# Mutating a nanobody against a heme utilization protein

The site on this heme utilization protein posed a problem of mixed chemistry. Its strands and loops set hydrophobic patches among hydroxyl groups and charges of both signs, so a binder had to cover nonpolar surface while supplying partners for the polar groups it buried. All structures and binding outcomes here came from a prediction model and were not measured.

Target sequence: MEATMIRQAAVVLAAVGSVMAAGMAQAASFDGNWSVLLTTSKGNCDKAYRFPVLVSGGRISYAGQSGATAQGGVNPSGQVSARFARGGDTLAASGRVKGDFGMGTWQSPTRECAGSWTAEKR

Starting nanobody: QVQLQESGGGLVQAGGSLRLSCTTSGLTRPPDVLSWFRQAPGEEREFVGAIVVKYGIADYADSVKGRFTISRDNAKNTFYLQMNSLKTEDTAVYYCAASNLPDDYFGDSDDYWGQGTQVTVSS

Structure prediction before any mutation:
Amino acid sequence: MEATMIRQAAVVLAAVGSVMAAGMAQAASFDGNWSVLLTTSKGNCDKAYRFPVLVSGGRISYAGQSGATAQGGVNPSGQVSARFARGGDTLAASGRVKGDFGMGTWQSPTRECAGSWTAEKR
Amino acid sequence: QVQLQESGGGLVQAGGSLRLSCTTSGLTRPPDVLSWFRQAPGEEREFVGAIVVKYGIADYADSVKGRFTISRDNAKNTFYLQMNSLKTEDTAVYYCAASNLPDDYFGDSDDYWGQGTQVTVSS
């Protein structure tokens, strides 16, 4: 998971000269602001959640104001692994992004809930 | 004001099919998520399925996967729950619910619910 993020960064660092422009573009291919929509399909959690994330250098962070944190990454092939936390609750998410769209699954051991997510790049 | 109304419930024999409708009115835009829930007597409300409306991507409870399908009639602001291969354990009141979620949202405060429609599956 985190090793994939390191490889994405290493690919950028290996880009020299004419490959640097392509390497920089490749390293930033999923970078940007994303809106993530979670839906709950198991457990008694709320039906849905939405929050903003920032992808920078393939690293995911929470970009909102509601006291949540996010960490994790997107590798060069678009595989996503992330954790989100708010208060005493946590969730883990995995899946894929391609172009400006992503989808996958999530689970929260602290809330005993699970579901799916979609994401769109802004 | 936003209103949801379920219809299409009734009595059906096990192995049969039924299509429920959820007609939405008063929404200025399509919902972000349209969900179906069910509740049998003496039980907690149970998730059945949901569709992310913009992308048409649906997710289902394990108990109904492969048997139930959510779809939409764009021209009529109507969503459907197609229920195939019905079992007696599918007997419940079925509810649709719509959600609009602004960015940075951690609750169900703007959810809208229908009144429910009874589905009874006889053996």

Numbering runs sequentially along each chain, without an antibody numbering scheme. Each design was compared with its parent, the best design up to that point.

## P102K and D111K

Both mutations lay in the binder's CDR3, where Pro102 grazed target Arg50 and Asp111 formed a salt bridge with target Lys47. The predicted loss was large, and no reliable complex emerged. Lysines near two positive side chains may have been repelled, though neither was tested alone.

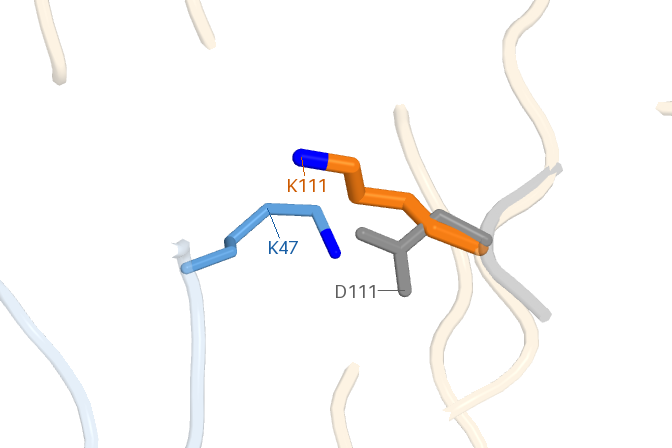
D111K near target Lys47, overlaid on the parent's pose, with the old side chain gray, the new one orange and the target blue. The close-ups each come from a single predicted structure, whose polar contacts are dashed; the text follows the consensus of the predictions, so the two can differ.

## D104E and D111Y

Binder Asp104 hydrogen-bonded to target Tyr62, Gln65 and Ser66 and paired backbones with Arg50, while binder Asp111 bridged to target Lys47. This design was predicted to bind more weakly. Glu104 kept much of the network but lost the backbone pairing, and Tyr111 only packed against the lysine. Either the longer acid or the missing charge could have been responsible.

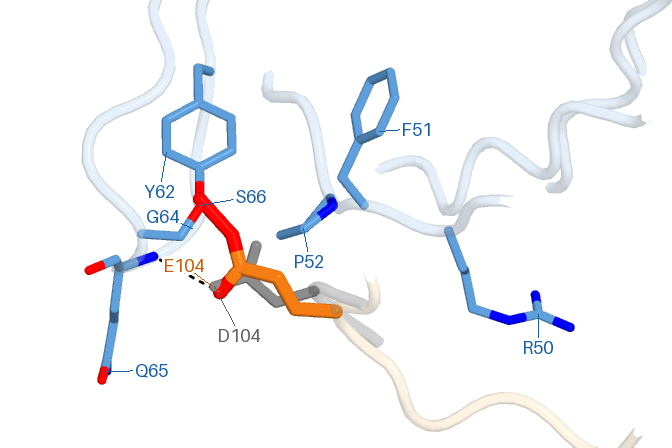
D104E with target Arg50, Tyr62, Gln65 and Ser66.

## Y55H

In CDR2, binder Tyr55 rested against target Phe101 and Glu120 and hydrogen-bonded to the latter. Histidine was predicted to be beneficial, and this design became the parent. His55 touched only the phenylalanine, while binder Lys54 gained packing against target Glu120. The smaller ring may have let that salt-bridged pair settle closer, outweighing the lost hydrogen bond.

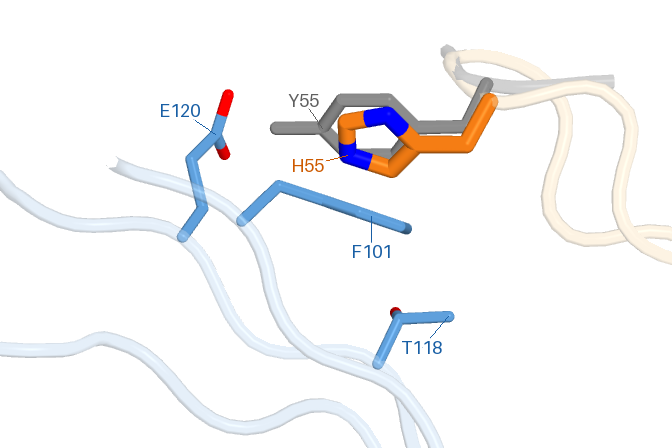
Y55H beside target Phe101, Thr118 and Glu120.

## P102T and D103V

Binder Pro102 lay at the edge of target Arg50, and binder Asp103 made a hydrogen bond to target Ser35 and a salt bridge to Arg122. The pair scored far below the parent and gave no dependable pose. Valine could make neither polar interaction, and removing proline may also have loosened the loop.

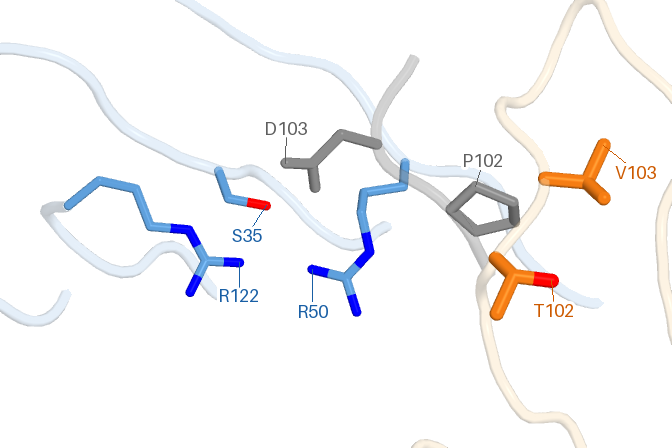
D103V and P102T overlaid on the parent's pose, near target Ser35, Arg50 and Arg122.

## I57V

Binder Ile57, in CDR2, covered target Phe101 and Met103. Shortening it by one carbon was predicted to be neutral, so the parent stayed. Val57 touched target Met103 and Thr118, apparently trading one packing partner for another.

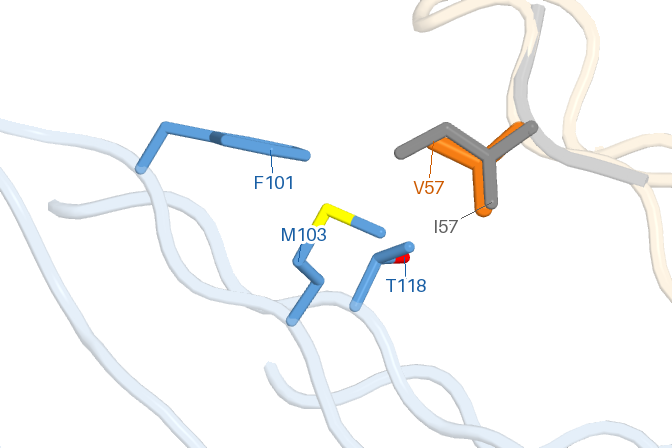
I57V against target Phe101, Met103 and Thr118.

## V33F and F106Y

Val33 in the binder's CDR1 packed against target Leu37 and Thr39, and Phe106 in CDR3 against target Phe51, Ser66 and Arg86. The predicted effect was strongly negative, with no trustworthy pose. A bulky ring at position 33 or a hydroxyl at 106 might have crowded the interface.

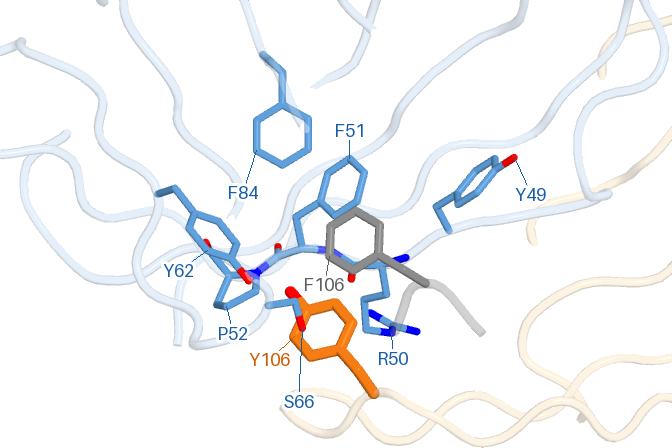
F106Y overlaid on the parent's pose, among target residues including Phe51, Tyr62 and Ser66.

## I57K and D104T

These mutations replaced binder Ile57, on target Phe101 and Met103, and binder Asp104, hydrogen-bonded to target Arg50, Tyr62, Gln65 and Ser66. The design was predicted to bind much more weakly and could not be placed with confidence. Plausibly the charge suited the hydrophobic patch poorly, or threonine could not replace a carboxylate's several hydrogen bonds.

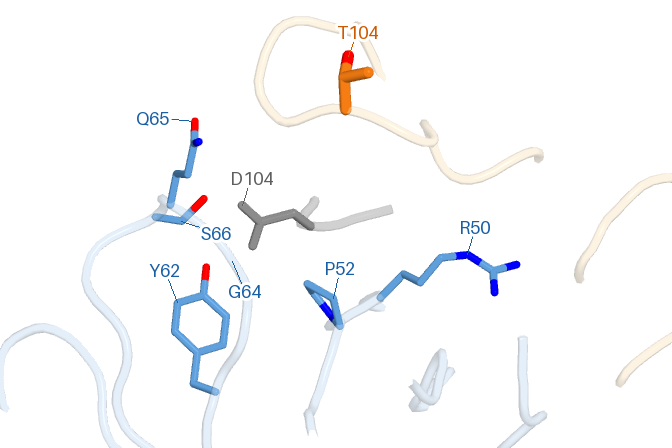
D104T overlaid on the parent's pose, near target Arg50, Tyr62, Gln65 and Ser66.

## V33I and D111H

Binder Val33 touched target Leu37 and Thr39, while binder Asp111 paired with target Lys47. Changing both brought a predicted loss. Ile33 retained only the leucine contact, and His111 had no stable partner. The broken salt bridge was a likely contributor, although every mutation at position 111 came with a second change.

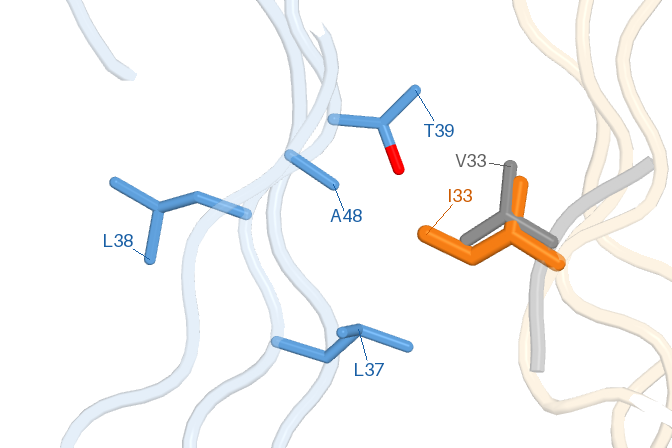
V33I near target Leu37, Thr39 and Ala48.

## D103G

This mutation removed the side chain linking binder Asp103 to target Ser35 and Arg122. It was predicted to be highly deleterious. Gly103 paired backbones with target Arg50, while binder Asp104 lost that pairing and its contact with target Gly64. The aspartate probably both supplied a useful charge and helped keep the loop in register.

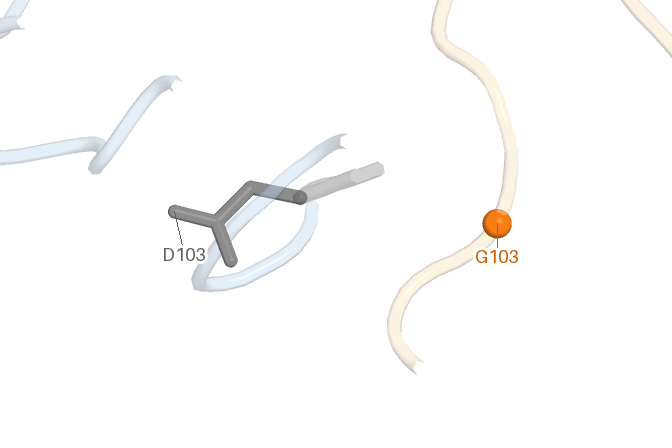
D103G with the parent overlaid on the new pose and no target residue near enough to draw.

## K54H

Lys54 in the binder's CDR2 packed against target Glu120 and formed a salt bridge with it. Histidine scored far below the parent. It scarcely reached the glutamate, and binder Val33 and Val52 lost contact with target Thr39 and Thr118, respectively. A shorter, mostly uncharged side chain was probably a poor substitute for lysine's reach and charge.

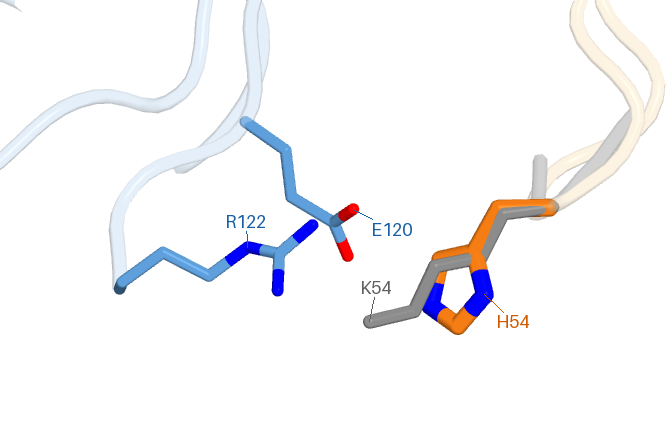
K54H with the parent overlaid on the new pose, near target Glu120 and Arg122.

## S99L and L101V

In the parent's CDR3, Ser99 only brushed target Lys47, while Leu101 packed against target Leu37, Ala48 and Tyr49 and made a backbone hydrogen bond to Arg50. The double mutant was predicted to bind more tightly and became the new parent. Leu99 packed against the lysine, and Val101 kept the leucine's contacts while adding packing on target Arg50. Covering the nonpolar stems of these charged residues may have helped, but the credit could not be divided between the mutations.

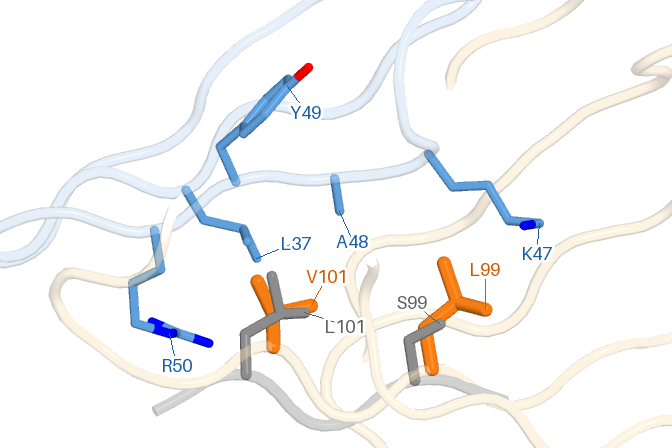
L101V and S99L with target Leu37, Lys47, Ala48, Tyr49 and Arg50.

## I57V in the new parent

Binder Ile57 now touched target Thr118 as well as Phe101 and Met103. Valine again scored level with the parent and was not kept. It gave up only the phenylalanine contact, which therefore seemed dispensable at this position.

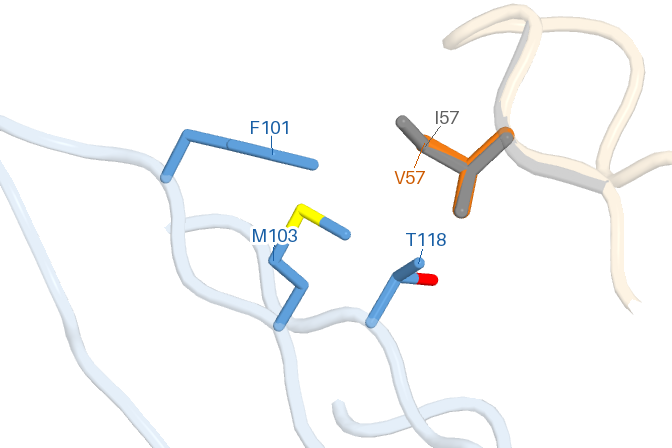
I57V beside target Phe101, Met103 and Thr118.

## D59L and P102G

Asp59 in the binder's CDR2 hydrogen-bonded to target Ser41 and Ser116, and binder Pro102 skimmed target Arg50. The predicted effect was negative. Leu59 exchanged both hydrogen bonds for packing on target Thr39. Gly102 gained a backbone bond to target Arg50, but binder Asp104 lost its own. Unpaired serines or a rearranged loop could each have explained the result.

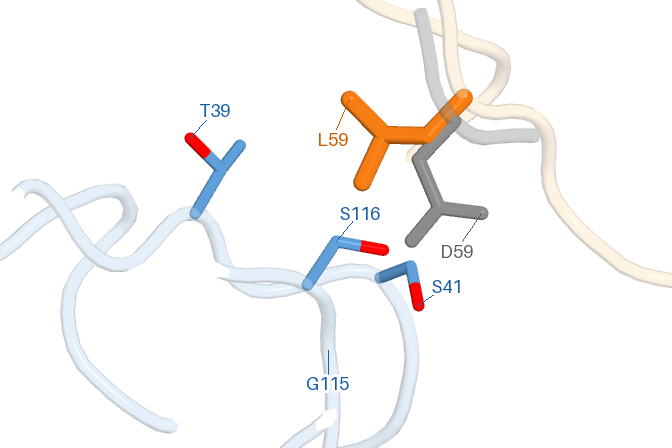
D59L near target Thr39, Ser41 and Ser116.

## I57V and A58P

Binder Ile57 contacted target Phe101, Met103 and Thr118, whereas neighboring Ala58 had no steady partner. Together the mutations gave no predicted change and were set aside. Val57 retained only the threonine contact and Pro58 made none, suggesting some tolerance in this stretch of CDR2.

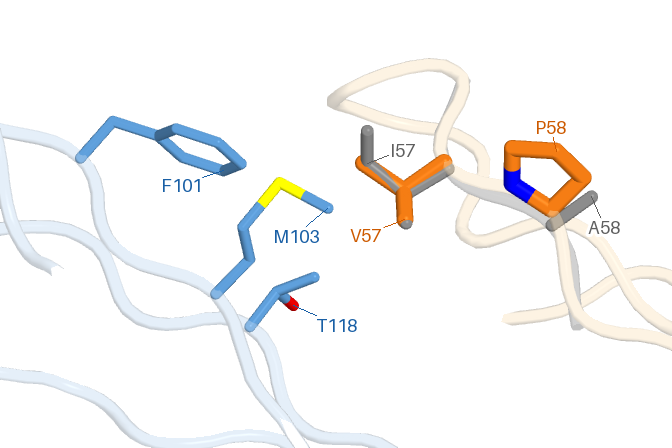
I57V and A58P near target Phe101, Met103 and Thr118.

## V101Y

Binder Val101 nestled among target Leu37, Ala48, Tyr49 and Arg50. Tyrosine produced a large predicted loss. It kept the backbone hydrogen bond to target Arg50 but no longer packed against that residue or Tyr49. Since leucine and valine had both been accommodated, the aromatic ring was probably too bulky.

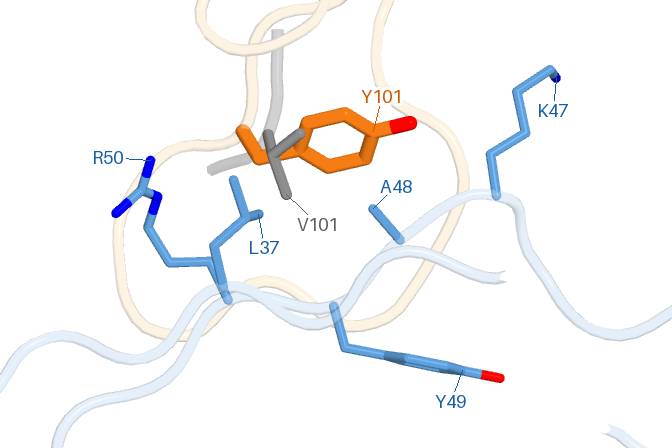
V101Y among target Leu37, Ala48, Tyr49 and Arg50.

## Y105H

Tyr105 in the binder's CDR3 made only glancing contact with target Tyr49 and Arg50. Histidine was predicted to be neutral, and the parent was retained. His105 merely grazed the arginine, consistent with a side chain that contributed little to the interface.

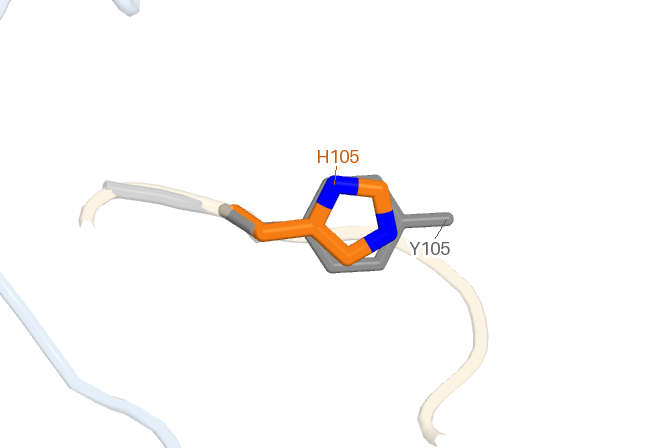
Y105H, with no target residue close enough to draw.

## P102G and D103N

Binder Pro102 lightly touched target Arg50, while binder Asp103 packed against that arginine and bridged to target Arg122. This design scored below the parent. Asn103 lost the salt bridge, Gly102 bonded to target Arg50 through its backbone, and binder Asp104 lost hydrogen bonds to target Arg50 and Ser66. Both designs containing Gly102 shifted the backbone pairing, so loop flexibility may have mattered alongside the missing charge.

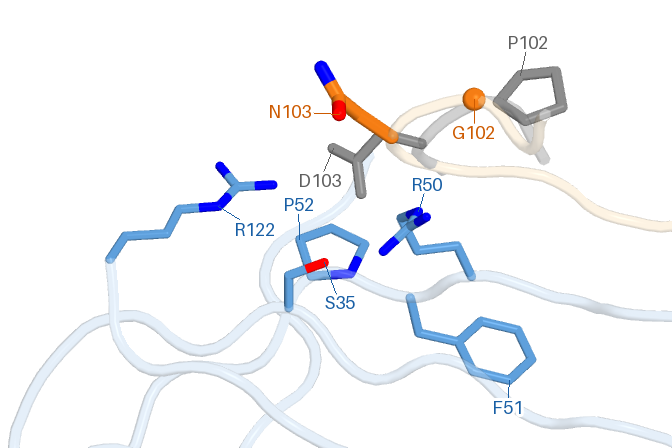
D103N and P102G near target Ser35, Arg50, Pro52 and Arg122.

## The final design and the demands of the site

The best design carried Y55H, S99L and L101V and was predicted to bind much more tightly than the starting nanobody, with a confidently modelled interface.

Final sequence: QVQLQESGGGLVQAGGSLRLSCTTSGLTRPPDVLSWFRQAPGEEREFVGAIVVKHGIADYADSVKGRFTISRDNAKNTFYLQMNSLKTEDTAVYYCAALNVPDDYFGDSDDYWGQGTQVTVSS

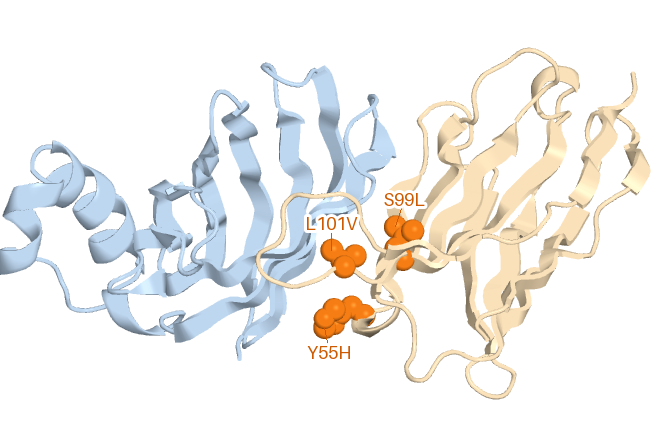
The final complex, with the target pale blue, the binder pale orange and the mutated side chains as orange spheres.

The predictions favored matched charges at the polar parts of the site, most clearly binder Lys54 against target Glu120 and binder Asp103 against target Arg122. They also supported keeping aspartates at binder positions 59, 104 and 111, facing the target's Ser41 and Ser116, its Tyr62 and Ser66 region, and its Lys47, respectively. Those three were changed only in double mutants, so the evidence was weaker.

For packing, the predictions favored modest side chains: histidine at binder position 55 on target Phe101, isoleucine or valine at 57, and leucine at 99 together with valine at 101 along the target stretch from Lys47 to Arg50. Binder positions 58 and 105 tolerated the changes tried. The predictions argued against removing salt bridges or placing tyrosine at binder position 101 and, more tentatively, against replacing binder Val33, Pro102 or Phe106.